# Exploring substitutions in a nanobody against a glutaredoxin-like protein

The target is a glutaredoxin-like protein from Ustilaginales.

Target sequence: MRLTQSLLNAVRSASKPAQLMLYTGTDCQLCDVMKIEIQKVALTHPIQLSTYNIRDDSLPDVQHWRRRYQYDIPVLHLDGNGRF

Starting nanobody, numbered sequentially along the chain: QVQLVESGGGSVQPGESLRLSCQASGRTISDFFMAWYRQAPGKQRELVARISYDGSTTYGDSAWGRFTISRDNTRNTVYLQMTSLNVEDTAVYYCNGATFTIEGYISARRYWGRGTQVTVSS

Computed backbone of the complex, before any changes:
Amino acid sequence: MRLTQSLLNAVRSASKPAQLMLYTGTDCQLCDVMKIEIQKVALTHPIQLSTYNIRDDSLPDVQHWRRRYQYDIPVLHLDGNGRF
Amino acid sequence: QVQLVESGGGSVQPGESLRLSCQASGRTISDFFMAWYRQAPGKQRELVARISYDGSTTYGDSAWGRFTISRDNTRNTVYLQMTSLNVEDTAVYYCNGATFTIEGYISARRYWGRGTQVTVSS
């Protein structure tokens, strides 16, 4: 799937600014790719990006999100829900 | 289901060249991020090179200037051209593919080959 175009399509129909939550991890190459693609979209569309590092043991509830997403990161949610 | 099979590994002397190939099957890889990783004994796996579906490339520090990643979407294949090899390049080289999917949220699917051994020794 072409990531930049999918992000553009989603944020065009989202709230303004679009509220993105990125579940990421330390030493995650694809997470870096996702951040770059989000930055490209942010140049032309209003985005508020929040991140959650599932490999940071100091975060509350991190074990829940690690179990859920550890094999799937980067995971991106739009507008505070798990659907795009 | 995507399978990745590496080939082209072997034993060479310092200064020589090798070309690794990664054949994908099950799906076309035209919209995948493709990469080569390597792991030497006792070391962490490291990125060697990555190529996006638009052809843009990123190289790890160890590969810069000596290795070239390329892709041929019509043959569903990714290559790593390695030149000026030295003993520190000895490792198992792994092909990696990744695509993004939407099933409610955007997430990644990753695929790994079994690896091919490259040995550089005098």
């Amino acid at each position: 799937m072409r990531l930049t175009q999918s992000l553009l399509n989603a944020v065009r129909s989202a709230s303004k600014p679009a509220q993105l939550m990125l579940y990421t991890g330390t030493d995650c190459q694809l997470c870096d790719v996702m951040k770059i693609e989000i930055q490209k979209v942010a140049l032309t569309h209003p985005i508020q990006l929040s991140t959650y590092n599932i490999r940071d043991d100091s975060l509350p509830d991190v074990q829940h999100w690690r179990r859920r997403y550890q094999y799937d990161i980067p995971v991106l949610h739009l507008d505070g829900n798990g659907r795009f | 289901q995507v399978q990745l099979v590496e080939s082209g590994g072997g034993s060479v002397q310092p200064g020589e060249s090798l070309r690794l190939s990664c054949q994908a099957s099950g799906r076309t890889i035209s919209d995948f991020f493709m990469a080569w990783y390597r792991q030497a004994p006792g070391k962490q796996r490291e990125l060697v090179a990555r190529i996006s579906y638009d052809g843009s490339t990123t190289y790890g520090d160890s590969a810069w200037g000596r290795f070239t990643i390329s892709r041929d979407n019509t043959r569903n294949t990714v290559y790593l051209q390695m030149t000026s090899l030295n003993v520190e390049d000895t490792a198992v080289y792994y092909c990696n593919g990744a695509t993004f999917t939407i099933e409610g949220y955007i997430s990644a699917r990753r695929y790994w080959g079994r690896g091919t051994q490259v040995t550089v020794s005098s």

All structures here, and all verdicts on whether a substitution strengthens, weakens or preserves binding, are computed rather than measured.

## Step 1: Arg110 to Met

Changing the nanobody's Arg110 to Met, in CDR3, is predicted to be damaging. Arginine rests against target Leu30 and hydrogen-bonds to the backbone of target Ile73. Methionine keeps only the nonpolar contact, so the missing bond is a plausible cause, though contacts also shift elsewhere. The starting design remains the current lead.

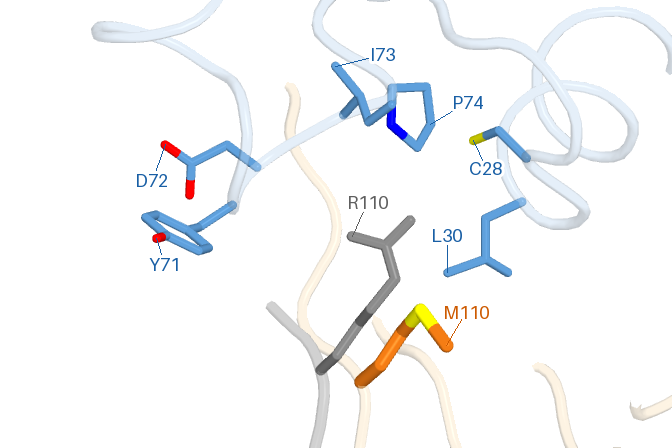
Arg110 to Met, with the old side chain gray, the new one orange, and target residues including Leu30 and Ile73 blue. These views use one predicted model apiece and draw its polar contacts as dashes; the text counts only contacts that most of the models share.

## Step 2: Thr99 to Ser, Gly104 to Met, Ser107 to Asp

Together, these CDR3 substitutions are computed to be strongly unfavorable, leaving no reliable bound structure. In the current lead, Thr99 bonds to the backbone of target Met1, while Gly104 pairs its backbone with target Arg83 and Phe84. That pairing may need glycine's flexibility, and Asp107 might be repelled by target Asp72, but neither effect is isolated.

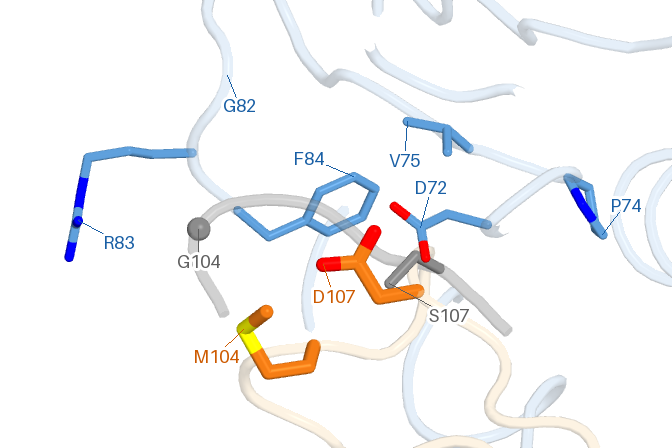
Gly104 to Met and Ser107 to Asp, laid onto the earlier pose near target Asp72, Arg83 and Phe84.

## Step 3: Arg50 to Leu, Thr101 to Tyr, Ile106 to Val

This combination is predicted to be severely damaging, and the nanobody cannot be placed with confidence. Leucine cannot reproduce the hydrogen bond from CDR2's Arg50 to target Gln29. Valine shortens the CDR3 side chain lying against target Leu3, Leu76 and Phe84. Either could matter, as could the added bulk at position 101.

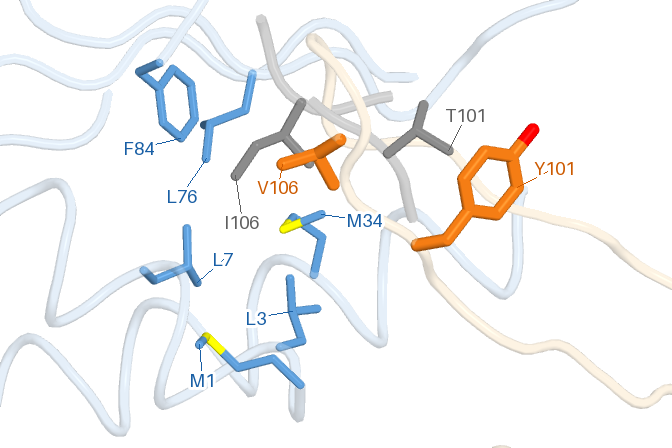
Ile106 to Val and Thr101 to Tyr, with target Met1, Leu3, Leu76 and Phe84.

## Step 4: Ser107 to Met

On its own, Ser107 to Met is computed to be unfavorable. Serine only grazes target Asp72, Pro74 and Val75. Methionine settles against that aspartate, and the neighboring binder residue Ile106 reaches target Leu7. These added contacts do not explain the decline.

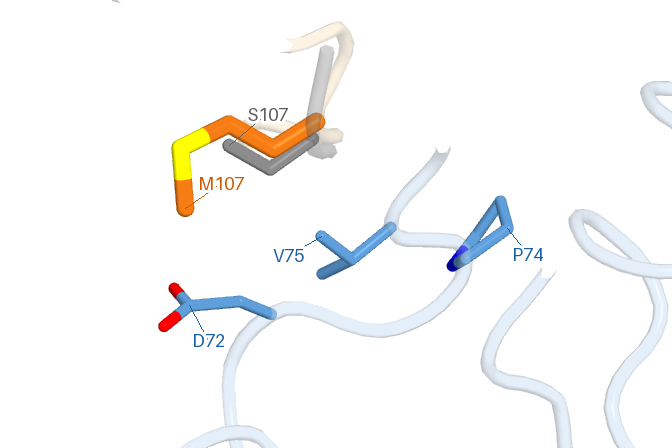
Ser107 to Met beside target Asp72, Pro74 and Val75.

## Step 5: Phe100 to Leu

Phe100 to Leu, in CDR3, is predicted to be highly damaging, with no dependable binding arrangement. The phenylalanine ring occupies a hydrophobic patch formed by target Leu3, Leu30, Met34 and Pro74. Leucine is also nonpolar, which suggests that the patch needs the size and flat shape of a ring.

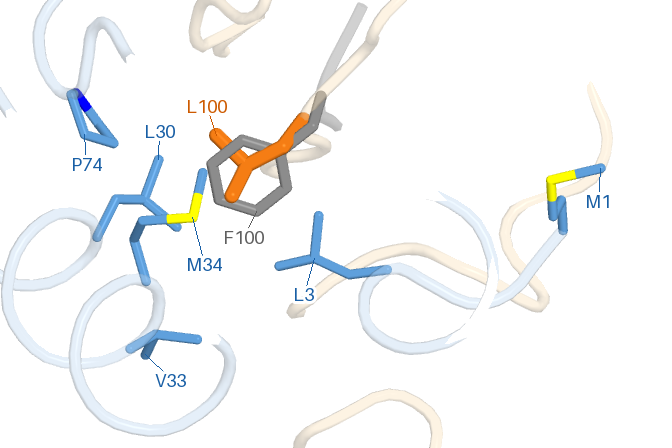
Phe100 to Leu among target Leu3, Leu30, Met34 and Pro74.

## Step 6: Ala108 to Val

The computed effect of Ala108 to Val, in CDR3, is unfavorable. Valine preserves the backbone hydrogen bond with target Asp72 and adds contact with target Leu30 and Pro74. However, binder Ala98 and Phe100 both lose touch with that leucine, so the larger side chain may be displacing its neighbors.

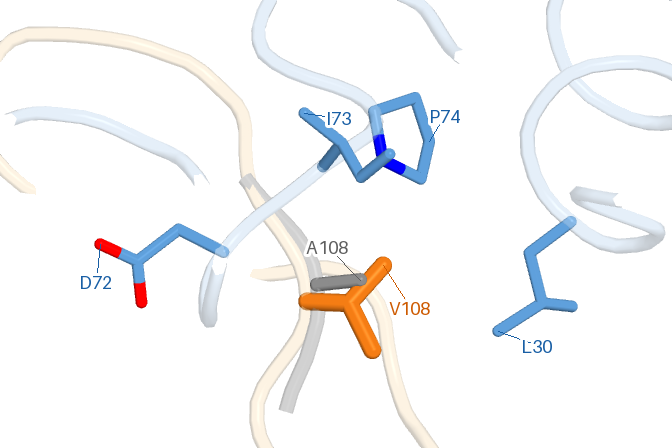
Ala108 to Val with target Leu30, Asp72 and Pro74.

## Step 7: Phe33 to Met, Phe100 to Tyr, Tyr105 to Ile

These substitutions are predicted to be damaging as a group. Position 33, in CDR1, trades target Val33 for Leu30. Tyr100 retains the ring's contacts and adds a hydrogen bond to the backbone of target Leu30. Ile105, in CDR3, keeps only target Gly82, losing Tyr69, Val75 and His77. That shrunken footprint is a reasonable suspect.

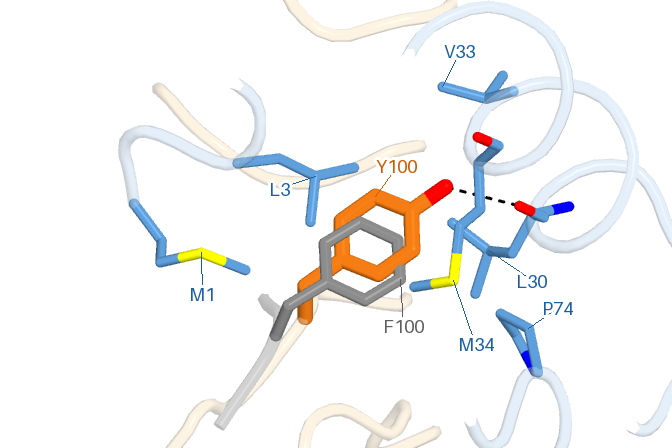
Phe100 to Tyr among target Leu3, Leu30, Val33, Met34 and Pro74.

## Step 8: Thr101 to Tyr, Ile102 to Leu, Ala108 to Val

This CDR3 set is predicted to be tolerated, and the current lead stays. Position 101 still only brushes target Met1, while Leu102 adds contact with target Phe84. Val108 meets target Leu30 and Pro74 but loses its backbone bond to Asp72. Since Val108 alone is unfavorable, its companions may compensate, perhaps through new hydrogen bonds from binder Ser107 to the target backbone.

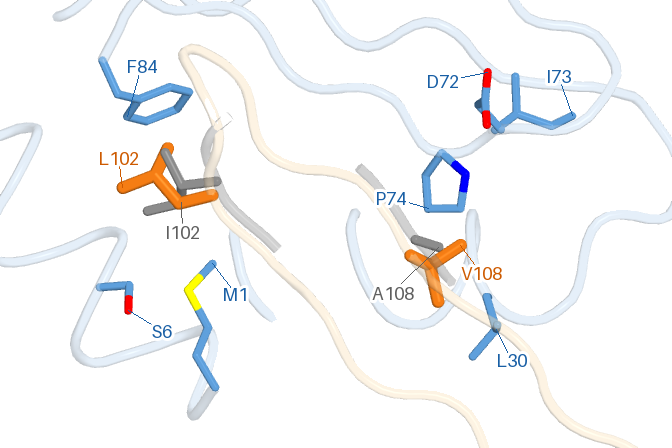
Ala108 to Val and Ile102 to Leu, with target Met1, Leu30, Pro74 and Phe84.

## Step 9: Tyr53 to His, Thr99 to Val, Ser107 to Leu

The trio is computed to be neutral and is not carried forward. His53, in CDR2, gives up tyrosine's close contact with target Arg2 and its bond to the Leu3 backbone. Val99 cannot make threonine's bond to target Met1, while Leu107 leans on target Asp72. These bonds to the target's N-terminus therefore look dispensable.

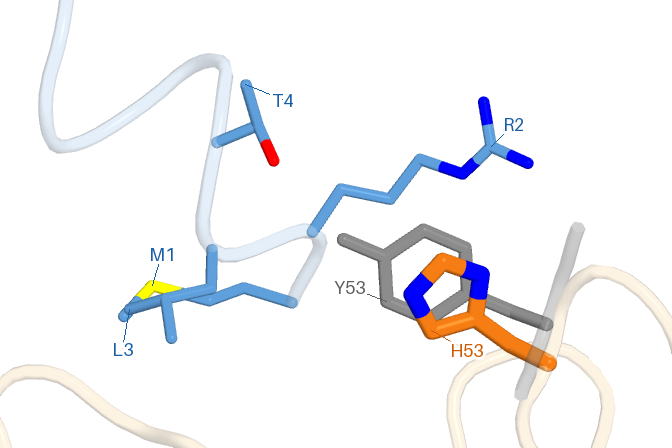
Tyr53 to His near target Met1, Arg2, Leu3 and Thr4.

## Step 10: Phe33 to Ile, Ala98 to Ser, Tyr105 to His

Taken together, these are computed to be unfavorable. Ile33 still touches target Val33, and Ser98 still touches target Leu30. His105 adds a hydrogen bond to the backbone of target Gly82 but no longer reaches Tyr69. Smaller side chains at 33 and 105, or a polar serine beside leucine, could account for the cost.

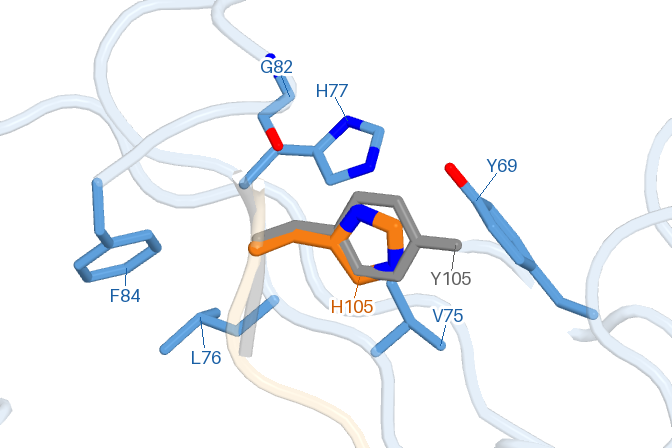
Tyr105 to His with target Tyr69, Val75, His77 and Gly82.

## Step 11: Phe100 to Val, Tyr105 to Trp, Ile106 to Phe

This variant is predicted to be severely damaging, and no credible complex emerges. Valine removes the ring that leucine could not replace in step 5, which may be explanation enough. The larger aromatics at 105 and 106 could also crowd the target strand from Val75 to His77.

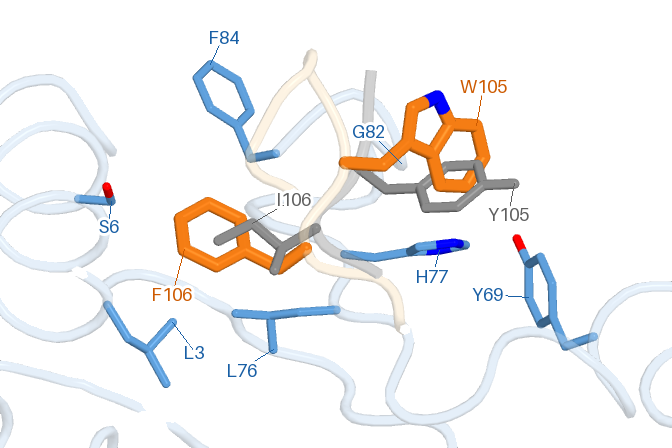
Ile106 to Phe and Tyr105 to Trp, with target Leu3, Tyr69, Leu76 and His77.

## Step 12: Tyr105 to Phe

Tyr105 to Phe, which removes just a hydroxyl group, is predicted to be damaging. The ring stays against target Val75 and Gly82 but loses Tyr69, His77 and the backbone bond with Gly82. The hydroxyl apparently helps seat the whole residue on this partly polar surface.

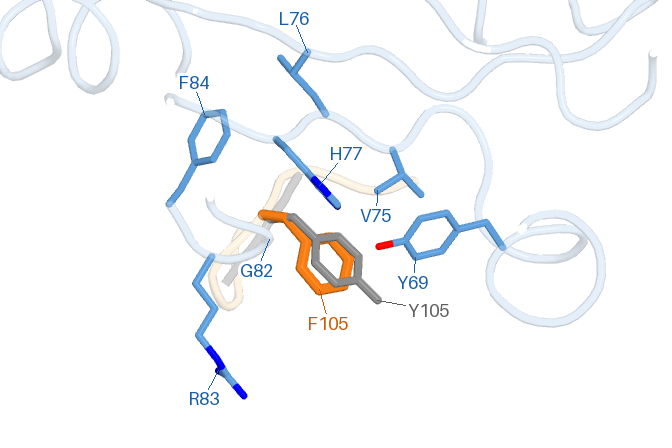
Tyr105 to Phe beside target Tyr69, Val75, His77 and Gly82.

## Step 13: Arg50 to Phe, Tyr105 to Gln, Ile106 to Arg

The computed result is strongly unfavorable, with no trustworthy placement on the target. Phe50 cannot supply arginine's bond to target Gln29, and Gln105 lacks a ring. Arg106 would bring a charge among target Leu3, Leu76 and Phe84, which is generally costly. All three may contribute.

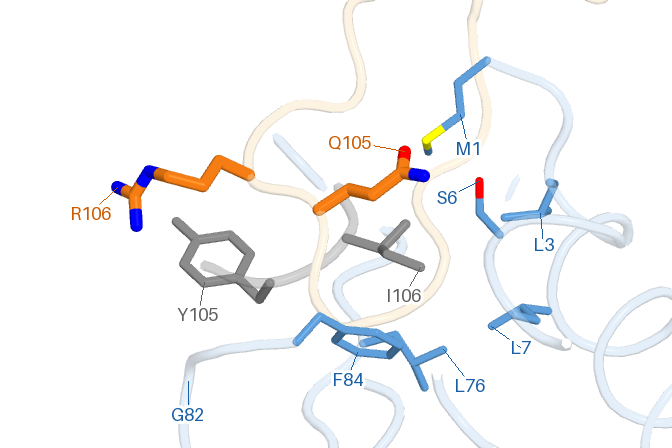
Ile106 to Arg and Tyr105 to Gln, laid onto the earlier pose near target Leu3, Leu76, Gly82 and Phe84.

## Step 14: Phe33 to Asn, Ala98 to Phe, Ser107 to Asn

These substitutions are predicted to be highly damaging, leaving the binding mode unresolved. In the current lead, Phe33 and Ala98 cover Val33 and Leu30, respectively, on a target helix. Asn33 may be too polar for that surface and Phe98 too large, though their effects cannot be separated from that of Asn107.

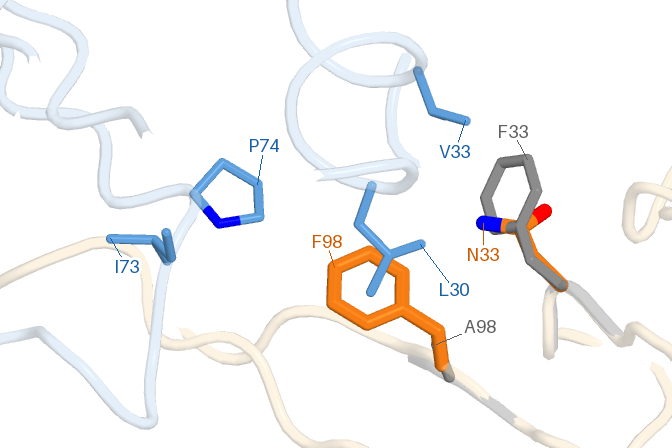
Ala98 to Phe and Phe33 to Asn, laid onto the earlier pose near target Leu30 and Val33.

## Step 15: Thr99 to Leu, Ile106 to Met, Arg110 to Leu

This CDR3 combination is computed to be very unfavorable and yields no convincing complex. The leucines remove side-chain hydrogen bonds to the target backbone at Met1 and Ile73, while methionine changes the shape presented to target Leu76. Steps 1 and 9 make losing Arg110 more suspect than losing Thr99, but this variant cannot show methionine's role.

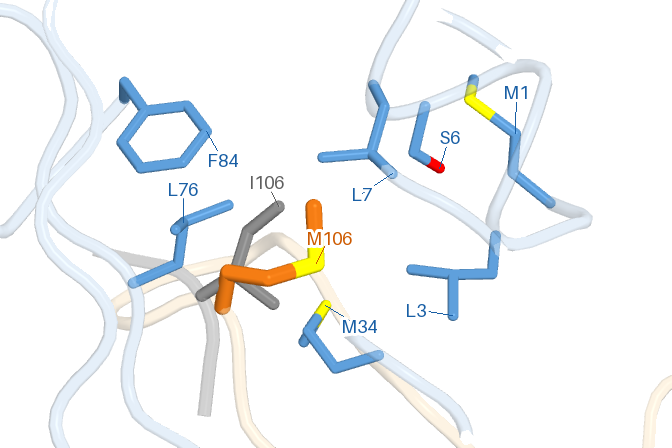
Ile106 to Met among target Leu3, Leu7, Met34, Leu76 and Phe84.

## Step 16: Tyr53 to Asn, Ile106 to Met, Ser107 to His

This set is predicted to be advantageous, and all three substitutions enter the current lead. Met106 keeps isoleucine's partners and extends to target Ser6, Leu7 and Met34. His107 lies against target Asp72 and Val75, while Asn53 makes no lasting contact.

Binder Tyr105 gains a hydrogen bond to target Arg68, and Ala108 a backbone bond with target Pro74, although some contacts disappear, including Thr99's bond to target Met1. Better filling of the hydrophobic pocket around 106 is a plausible explanation, but no substitution can take sole credit.

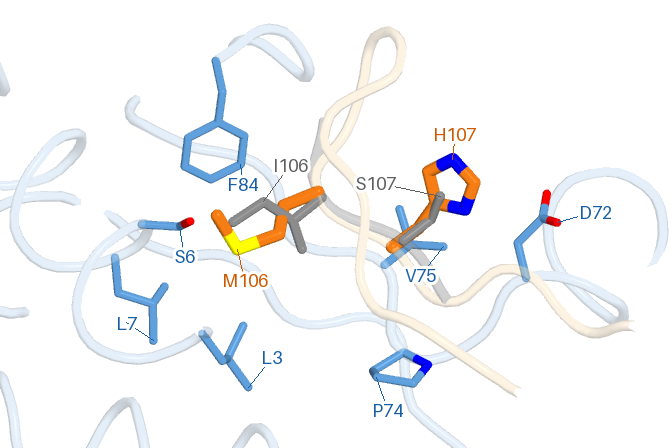
Ile106 to Met and Ser107 to His, with target Ser6, Leu7, Asp72 and Val75.

## Step 17: Met106 to Leu

Met106 to Leu is computed to be favorable against the new lead and is kept. Leucine retains target Leu3, Leu7, Met34, Leu76 and Phe84, along with the backbone bond to Leu76, and drops only Ser6. The contacts alone do not explain the gain. Leucine is less flexible than methionine and may pay a smaller price for settling into the pocket.

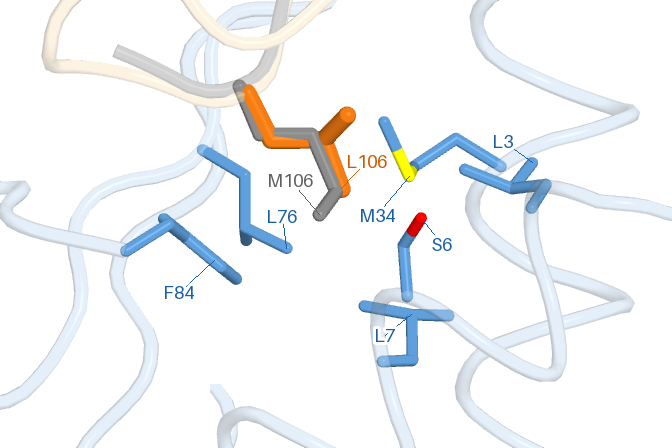
Met106 to Leu among target Leu3, Leu7, Met34, Leu76 and Phe84.

## The resulting design

The best design carries Tyr53 to Asn, Ile106 to Leu and Ser107 to His. It is predicted to bind far better than the starting nanobody, with moderate confidence in the modelled interface.

Final sequence: QVQLVESGGGSVQPGESLRLSCQASGRTISDFFMAWYRQAPGKQRELVARISNDGSTTYGDSAWGRFTISRDNTRNTVYLQMTSLNVEDTAVYYCNGATFTIEGYLHARRYWGRGTQVTVSS

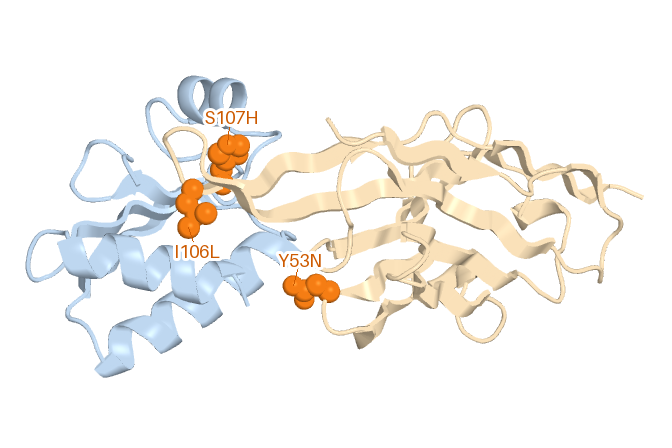
The final complex, with the target pale blue, the binder pale orange, and side chains that differ from the start as orange spheres.

## What this target wants from a binder

The predictions favor a CDR3 that combines hydrophobic anchors with backbone pairing, from binder positions 104, 106 and 108 to target Phe84, Leu76, Asp72 and Pro74. Position 100 suits an aromatic ring against target Leu3, Leu30, Met34 and Pro74. Position 106 suits a nonpolar side chain reaching target Leu7 and Met34, with leucine preferred to methionine. Position 105 does best with tyrosine, hydroxyl included.

Around this core, the predictions favor keeping binder Arg110 for its bonds to the target backbone and a small alanine at 108. Phe33, Arg50, Gly104 and His107 also belong to the best modelled interface, though they are tested only in combinations. Binder positions 53, 99 and 101 appear more forgiving.

The predictions argue against removing the ring at 100 or replacing Tyr105 and, more tentatively, against charge at 106 or bulk at 98 and 104. Extra contact is not sufficient: Met107 and Val108 each touch more of the target, yet each alone lowers predicted binding.